The nanobody covered a mostly helical surface of a RidA family protein from Listeria booriae. Two helices and their adjoining loops presented a patch of hydrophobic side chains bordered by serines and acidic residues. Nothing was tested at the bench, and all structures and effects on binding were computed.

Target sequence: MKKSRNPKNIHPPLANYVHQIEINNPMKVLILSGQIGMNQEQVIPNDSVEQWEIALANIKANIEAANLEVADITKMTFYVVEPIESSIRGSILDNFFAGHKPCMTYLQIKALANPALKVEIDVEIYK

Starting nanobody: DVQLQASGGGSVQAGGSLRLSCVASQNLDPNIILGWYRQVPGSQRERVALISDDYTASAGSVEGRFTISRDNAKNSIYLQMNNLKPEDSAVYYCRAIKPENYWGQGTQVTVSS

Backbone model:
């Protein structure tokens, strides 16, 4: 059982996420390695928005391979070297989640393992 | 797939203006992010300007000189380029920000000194 909450005695969420998701006896757990903006030909485009596009597509492909869907995502963590504008980021994520609101953590960091990478995304699913 | 076709490029002297057009092959969701990118041969494409609904963002190198706009009734976006510089010379592409990686043909902009 999954139950989302935004306790009223703390600040409201600052974006389209929830403060918490309570999970009781999950039937399935899926953990992804960090997903990056690299395509099947191992190309990393220079543009941050393109890397976000590829990373999210790679996430979706991983999830579908496990017979799950984007609406099953419980927690997403973003490690970002080169931020994109928040309105653009919001639009990208709204399109990807299509109304689903997972827990989220967003961090600006100094570097990723490959210096060409501008974003890496962790995903956890408890269903 | 949505196909996007850029047009309106050409040759202009530094300080001049051009207006690029991009037409989509089908109706676009008003919430979809659209944009202009440019590429100099031998380099990766770089983002020039993006638009989502009435929100816009431009690269720092073109800030104040280029304006992106959108006409949903015509399934089109436009790039008004003012005060052009030689470093703006490139092939310009338009695209929708979607999982599919389709770039269509671009339009050449050449700015002479």
């Amino acid at each position: 059982m999954k139950k989302s909450r935004n306790p009223k005695n703390i600040h409201p969420p600052l974006a389209n996420y929830v403060h918490q998701i309570e999970i009781n006896n999950p039937m399935k757990v899926l953990i992804l390695s960090g997903q990056i903006g690299m395509n099947q030909e191992q190309v990393i485009p220079n543009d941050s928005v393109e890397q976000w596009e590829i990373a999210l597509a790679n996430i979706k492909a991983n999830i579908e391979a496990a017979n799950l869907e984007v609406a099953d995502i419980t927690k997403m963590t973003f490690y970002v070297v080169e931020p994109i504008e928040s309105s653009i980021r919001g639009s990208i994520l709204d399109n990807f989640f299509a109304g689903h609101k997972p827990c989220m953590t967003y961090l600006q960091i100094k570097a990723l393992a490959n210096p060409a990478l501008k974003v890496e995304i962790d995903v956890e699913i408890y269903k | 797939d949505v196909q996007l076709q850029a047009s309106g490029g050409g040759s202009v002297q530094a300080g001049g203006s051009l207006r690029l057009s991009c037409v989509a092959s089908q109706n676009l969701d008003p919430n979809i992010i659209l944009g202009w990118y440019r590429q100099v041969p031998g380099s990766q494409r770089e983002r020039v300007a993006l638009i989502s609904d009435d929100y816009t963002a431009s690269a720092g190198s073109v800030e104040g000189r280029f304006t992106i706009s959108r006409d949903n009734a015509k399934n089109s976006i436009y790039l008004q380029m003012n005060n052009l510089k030689p470093e703006d010379s490139a092939v310009y592409y338009c695209r929708a920000i979607k999982p599919e990686n389709y770039w269509g043909q671009g339009t050449q902009v050449t700015v002479s000194s």

Numbering ran sequentially along each chain, without an antibody scheme. Every change was made in the nanobody, on the template, meaning the best design so far.

The first mutant was Arg95Phe/Ile97Thr/Pro99Asn, all in CDR3. Arg95 had formed salt bridges with target Glu50 and Glu53, while Ile97 grazed target Val49 and Pro99 grazed target Glu53 and Ala57. The predicted verdict was detrimental. No reliable complex emerged. Phenylalanine cannot pair with carboxylates, a plausible cost, though the changes were not separated.

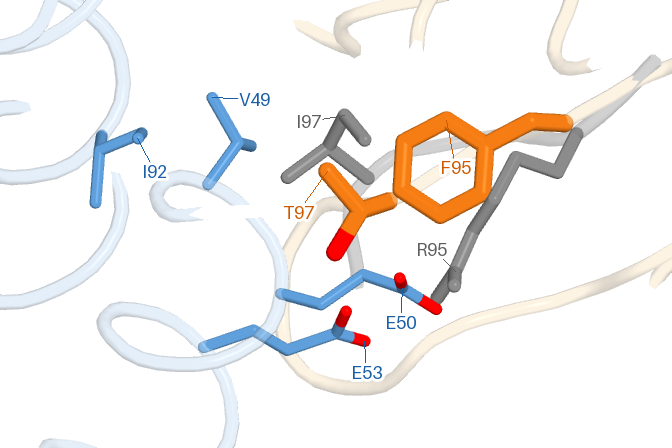
Ile97Thr and Arg95Phe laid onto the template's pose near target Val49, Glu50, Glu53 and Ile92, with old side chains gray, new ones orange and target residues blue. Dashes in these pictures mark polar contacts in a single prediction; the discussion ignores those that don't recur across predictions.

Pro99Ile replaced only the proline lying loosely against target Glu53 and Ala57. This mutant was predicted to bind about as well as the template. Isoleucine packed against target Ala57 and Phe96, but that added contact was apparently not enough here.

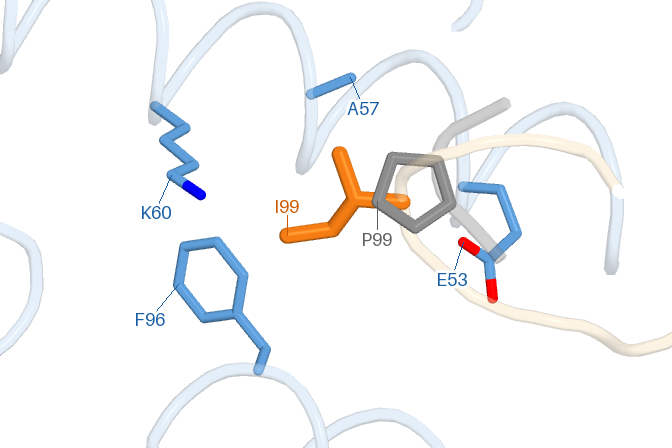
Pro99Ile with target Glu53, Ala57, Lys60 and Phe96.

Next came Leu50Val/Tyr55Glu/Glu100Arg. In CDR2, Leu50 had rested on target Val49 and Ile88, and Tyr55 on target Ser87 and Ile88; Glu100 in CDR3 had no lasting partner. According to the prediction, the mutant bound worse than the template. Its placement was uncertain, perhaps because both CDR2 changes withdrew hydrophobic cover from target Ile88.

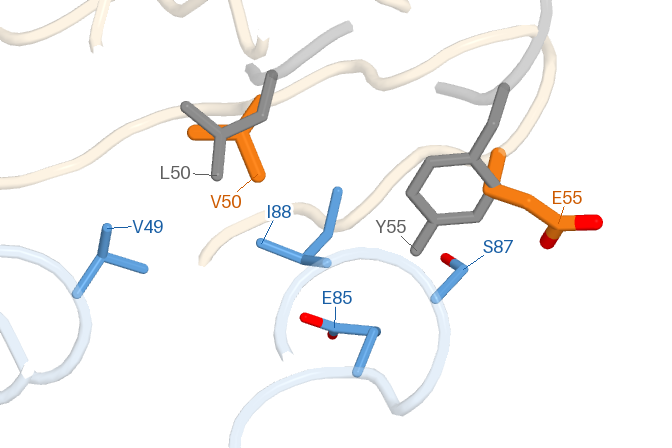
Tyr55Glu and Leu50Val with target Val49, Glu85, Ser87 and Ile88.

Ile33Ser/Leu50Lys altered CDR1's Ile33, which touched target Ile88, Ser91 and Ile92, and Leu50, which touched target Val49 and Ile88. Modelled binding dropped. No dependable pose was found, and a hydroxyl and a charge probably made poor partners for this aliphatic patch.

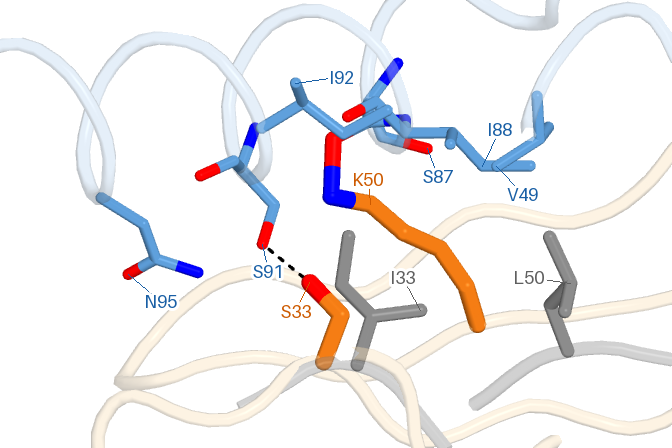
Ile33Ser and Leu50Lys with target Val49, Ile88, Ser91 and Ile92.

Ser52Gly removed the CDR2 hydroxyl that hydrogen-bonded to target Ser91. The change was computed to be detrimental. The nanobody no longer docked convincingly. Glycine offers no side-chain contact and loosens the backbone, and either could have mattered.

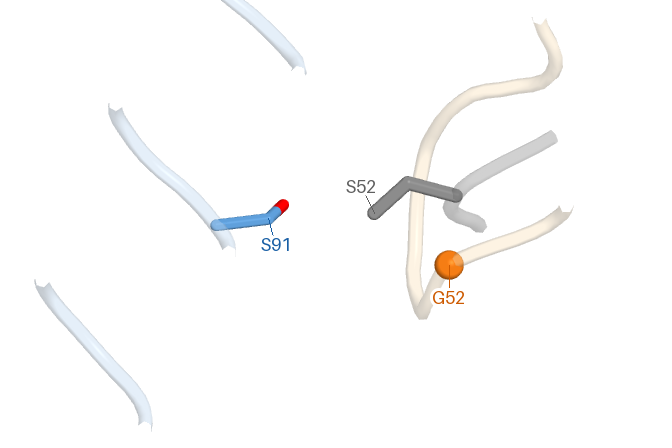
Ser52Gly with target Ser91.

Ile33Gly/Ser52Phe/Tyr55Glu replaced the nanobody's Ile33 contact with target Ile88, Ser91 and Ile92, its Ser52 bond to target Ser91, and its Tyr55 contact with target Ser87 and Ile88. Binding was expected to match the template's. The pose shifted: Gly33 lost contact, Phe52 covered target Ser91 and Ile92, and Glu55 kept only target Ser87. Nanobody Asn31 gained a backbone hydrogen bond to target Asn95, and nanobody Ile97 met target Glu50. The phenyl ring may have supplied the packing that position 33 gave up.

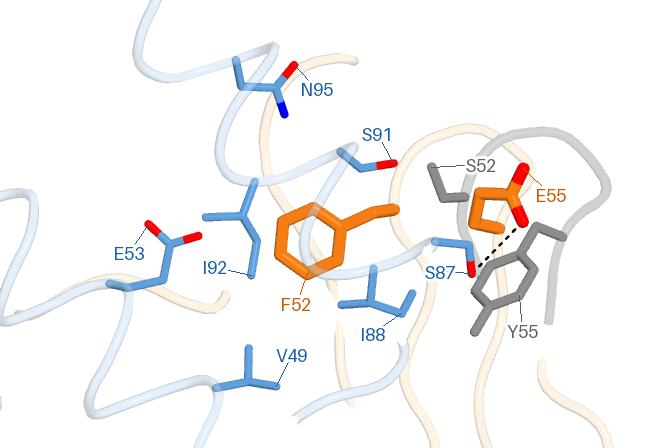
Tyr55Glu and Ser52Phe with target Ser87, Ile88, Ser91 and Ile92.

In Tyr55Val/Lys98Leu, the tyrosine had lain on target Ser87 and Ile88, and the CDR3 lysine had no regular contact. The prediction showed no difference in binding. Val55 retained only target Ser87, while Leu98 reached target Ile92 and Asn95, so a loss and a gain may have cancelled.

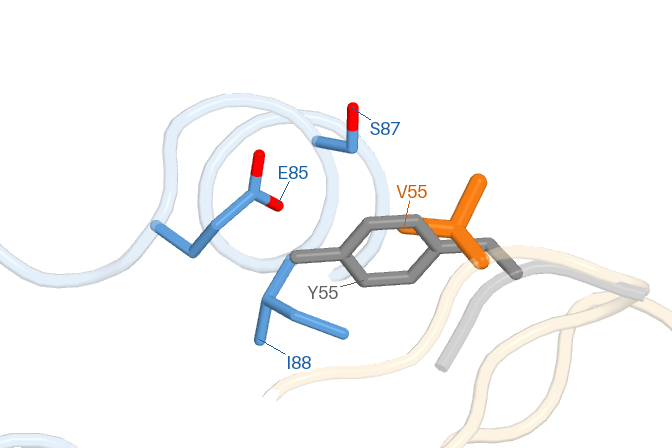
Tyr55Val with target Glu85, Ser87 and Ile88.

Ile33Leu moved the branch point of the side chain facing target Ile88, Ser91 and Ile92. Binding held steady in the model. Leucine let go of the serine but kept both isoleucines, presumably preserving the hydrophobic contact.

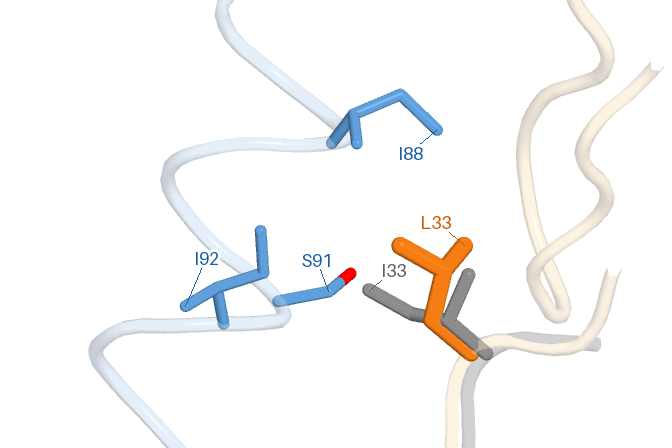
Ile33Leu with target Ile88, Ser91 and Ile92.

Pro99Val returned to the proline that skimmed target Glu53 and Ala57. The computed verdict was inconsequential. Valine packed on target Ala57 alone, probably too small a contact to matter.

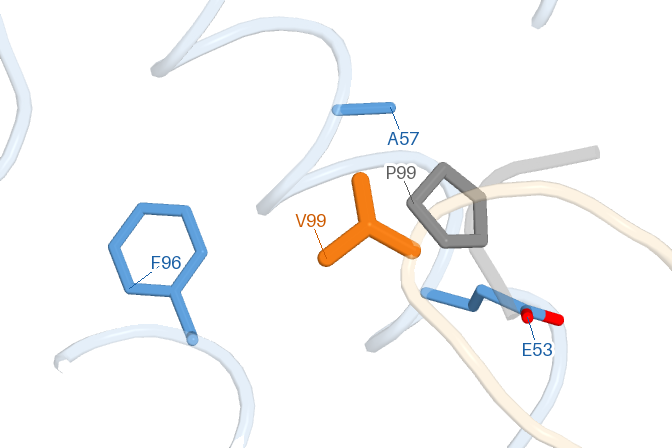
Pro99Val with target Glu53, Ala57 and Phe96.

Ala57His enlarged a CDR2 residue that touched target Glu85. The mutant was expected to bind about as avidly as the template. Histidine leaned on target Ile88 instead, and the backbone of nanobody Asn31 bonded to target Asn95, seemingly an even trade.

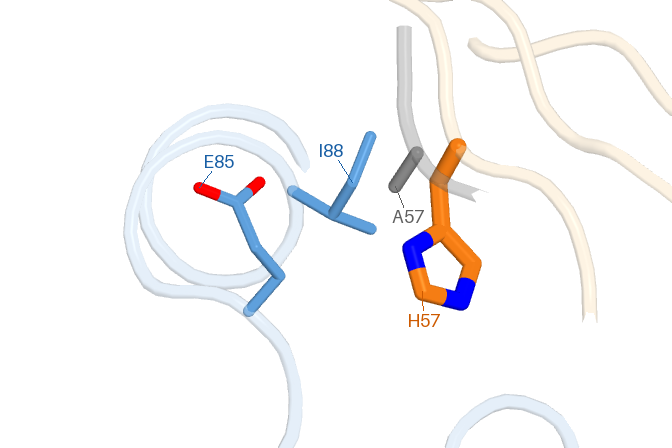
Ala57His with target Glu85 and Ile88.

Arg95His replaced the arginine bridging target Glu50 and Glu53. According to the prediction, the mutant bound no differently from the template. Histidine hydrogen-bonded to and packed against target Glu53, suggesting that a polar partner could stand in for the salt bridges.

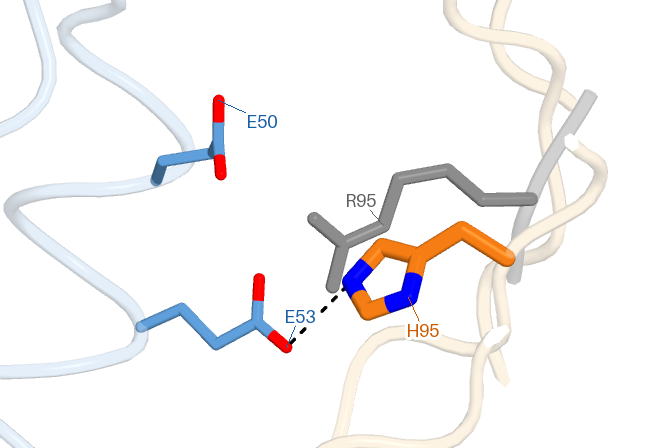
Arg95His with target Glu50 and Glu53.

Ile33Val trimmed a methyl group from the residue on target Ile88, Ser91 and Ile92. Modelled binding rose, and this mutant became the template. Valine kept target Ile88 and Ser91, while nanobody Ile97 took over target Ile92. The smaller side chain may have let CDR3 settle closer.

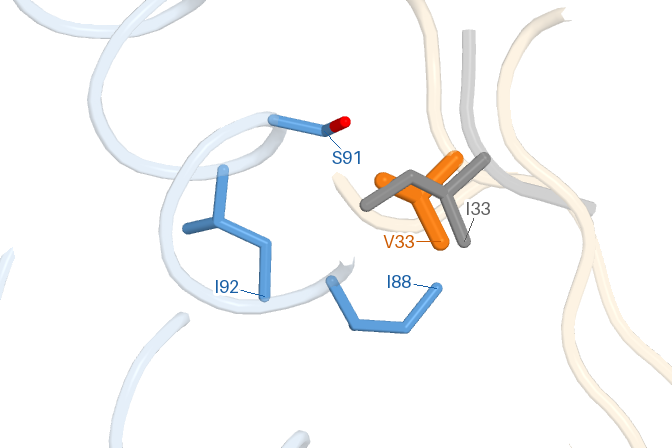
Ile33Val with target Ile88, Ser91 and Ile92.

Lys98Ser/Pro99Ile changed a lysine that now brushed target Glu53 and a proline that now rested on target Ala57. The predicted verdict was strongly beneficial, and both changes were carried forward. The Ser98 backbone hydrogen-bonded to target Glu53, and Ile99 nestled among target Leu56, Ala57, Lys60 and Phe96. Because Pro99Ile alone had been neutral, isoleucine probably needed Ser98, Val33 or both to seat this fully.

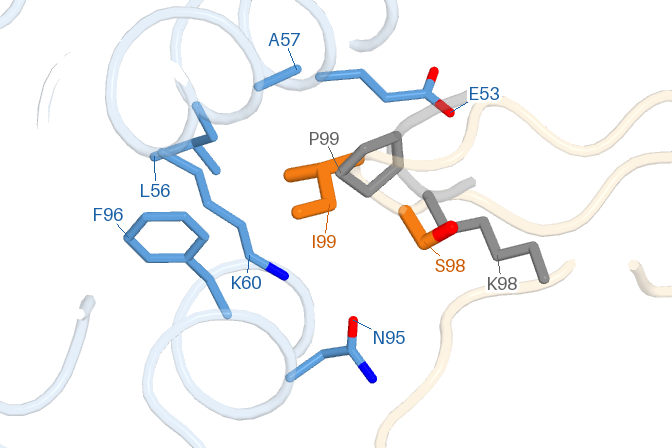
Pro99Ile and Lys98Ser with target Glu53, Leu56, Ala57, Lys60 and Phe96.

Val33Ile/Ile99Val lengthened the residue on target Ile88 and Ser91 and shortened the one among target Leu56, Ala57, Lys60 and Phe96. The mutant was expected to bind far less avidly than the template. Ile33 moved onto target Ser91 and Ile92, and Val99 only skimmed target Ala57 and Lys60. Nanobody Arg95 gained a salt bridge to target Glu50, but nanobody Arg47, Ala57 and Ile97 lost target Ser48, Glu85 and Ile92, respectively. Crowding at 33 and an emptied pocket at 99 could both have contributed.

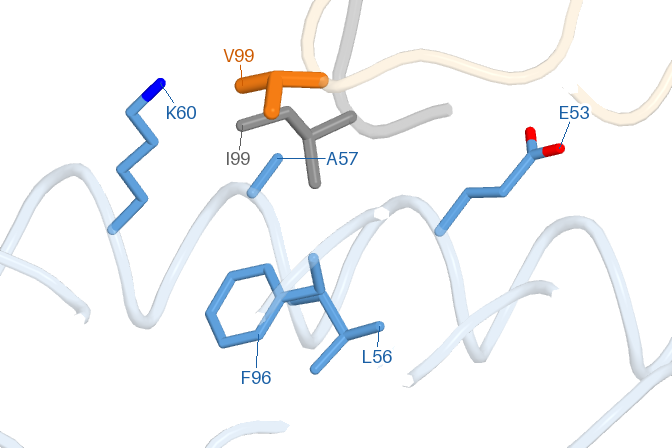
Ile99Val with target Glu53, Leu56, Ala57, Lys60 and Phe96.

Val33Tyr put an aromatic ring where valine met target Ile88 and Ser91. According to the prediction, it bound far worse than the template. No credible pose remained, most likely because tyrosine was too bulky for the space against the helix.

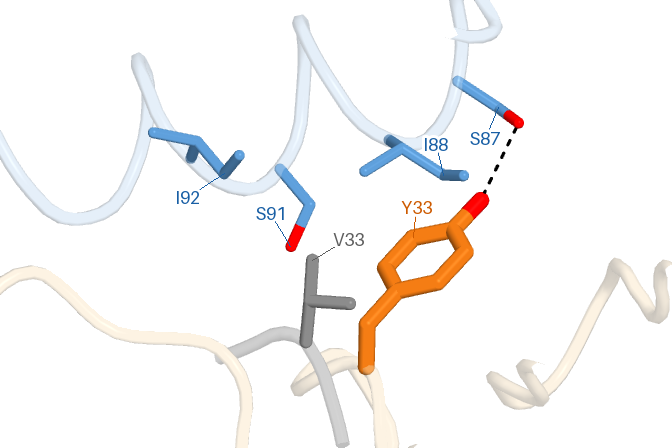
Val33Tyr with target Ser87, Ile88, Ser91 and Ile92.

In Asn31Trp/Leu50Tyr/Asn101Lys, the leucine had packed on target Ile88, while the asparagines, in CDR1 and CDR3, had grazed target Ser91 and Glu53, respectively. Computed binding fell sharply. The complex could not be placed reliably. The large rings may have crowded the interface, although no single change could be blamed.

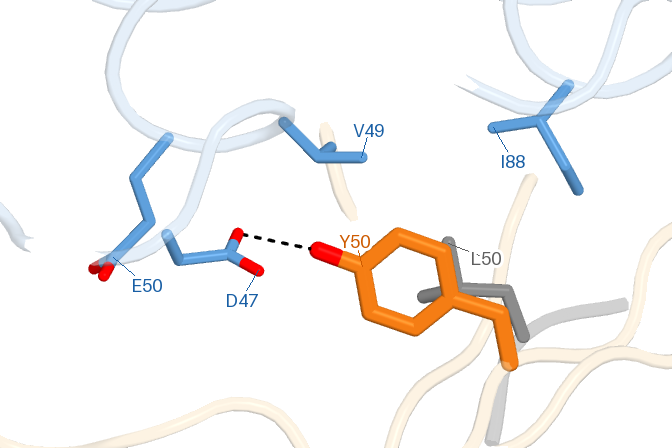
Leu50Tyr with target Asp47, Val49, Glu50 and Ile88.

Asn31Asp/Ala57Gln/Ser98Glu altered a light contact with target Ser91, packing on target Glu85 and the backbone bond to target Glu53, in that order. The modelled verdict was severely detrimental. Asp31 and Gln57 made only glancing contacts, and Glu98 lay against target Glu53 and Ile92 without the backbone bond. Nanobody Tyr55 gained a hydrogen bond to target Glu85, but nanobody Ile99 lost target Leu56 and Ala57, and nanobody Arg47 lost target Ser48. Repulsion between Glu98 and target Glu53 may have unseated CDR3.

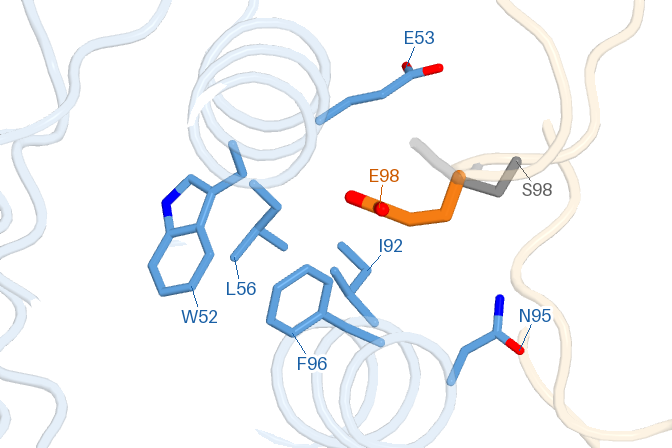
Ser98Glu with target Trp52, Glu53, Leu56, Ile92 and Phe96.

Ser52Asn/Tyr55Val/Ala57Val reworked CDR2, where serine had bonded to target Ser91, tyrosine had covered target Glu85, Ser87 and Ile88, and alanine had touched target Glu85. The mutant was predicted to bind more avidly than the template, and replaced it. Asn52 hydrogen-bonded to target Ser91 and to both backbone and side chain of target Ser87, and packed on target Ile88. Val55 held target Ser87 and Ile88, and Val57 held target Glu85. Nanobody Asn31 and Asp54 added hydrogen bonds to target Ser91 and Ser87, respectively. This richer polar network probably explained the gain, though the credit belonged to the changes jointly.

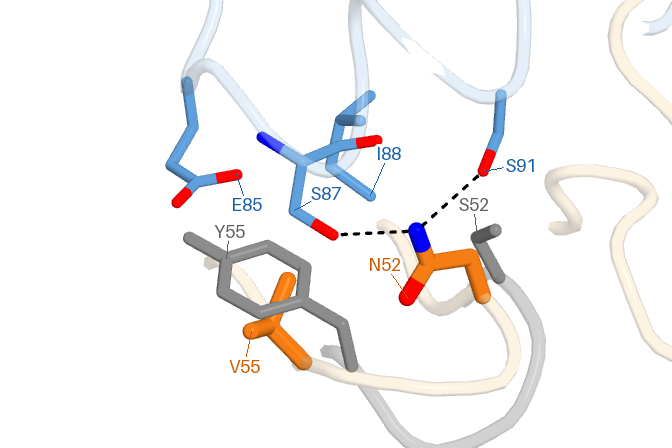
Tyr55Val and Ser52Asn with target Glu85, Ser87, Ile88 and Ser91.

Ile97Val/Ser98Leu/Ile99Val revisited CDR3. Ile97 had touched target Val49, Glu53 and Ile92, the Ser98 backbone had bonded to target Glu53, and Ile99 had packed among target Leu56, Ala57, Lys60 and Phe96. The prediction put binding level with the template's. Val97 kept the same partners, and Val99 disengaged. Leu98 retained the backbone bond and spread over target Glu53, Leu56, Ile92 and Phe96. That apparently offset both the loss at 99 and the loss of nanobody Tyr37's packing and Arg95's bridge to target Glu50.

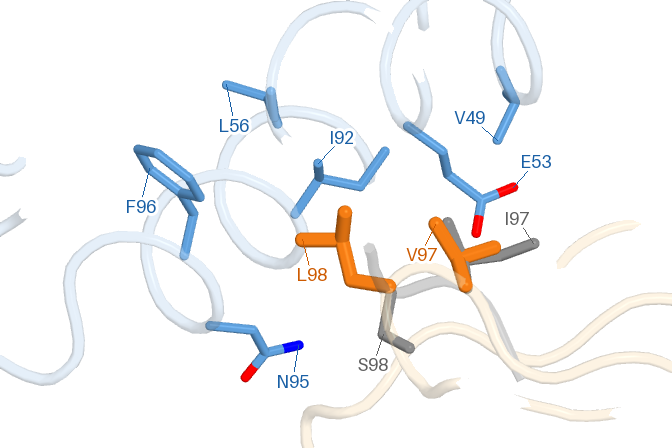
Ile97Val and Ser98Leu with target Val49, Glu53, Leu56, Ile92 and Phe96.

The best design carried Ile33Val/Ser52Asn/Tyr55Val/Ala57Val/Lys98Ser/Pro99Ile. Its interface was modelled with confidence, and it was predicted to bind far better than the starting nanobody.

Final nanobody: DVQLQASGGGSVQAGGSLRLSCVASQNLDPNIVLGWYRQVPGSQRERVALINDDVTVSAGSVEGRFTISRDNAKNSIYLQMNNLKPEDSAVYYCRAISIENYWGQGTQVTVSS

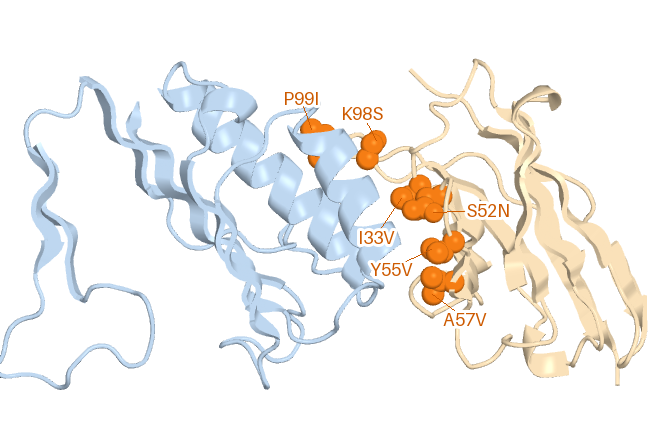
The whole final complex, with the target pale blue, the nanobody pale orange and the side chains that differ from the start as orange spheres.

Overall, the predictions favored close-fitting aliphatic residues on the target's hydrophobic patch: valine at nanobody position 33 against target Ile88, and isoleucine at 97 against target Val49 and Ile92. Target Leu56 and Phe96 were best covered by nanobody Ile99 beside Ser98, or comparably by Leu98. Nanobody Leu50 appeared worth keeping, although it was only replaced alongside other changes.

At the edges, the predictions favored polar partners: nanobody Asn31, Asn52 and Asp54 for target Ser87 and Ser91, with valines at 55 and 57, and arginine or histidine at 95 plus the backbone of 98 for target Glu53. Framework Tyr37, Gln44, Arg47 and Trp103 held target Pro45 to Glu50 but were never varied. The predictions argued most clearly for avoiding tyrosine at nanobody position 33 and glycine at 52. Those for combined changes also weighed against an acid at 98 and against shortening Ile99 with nothing to take its place.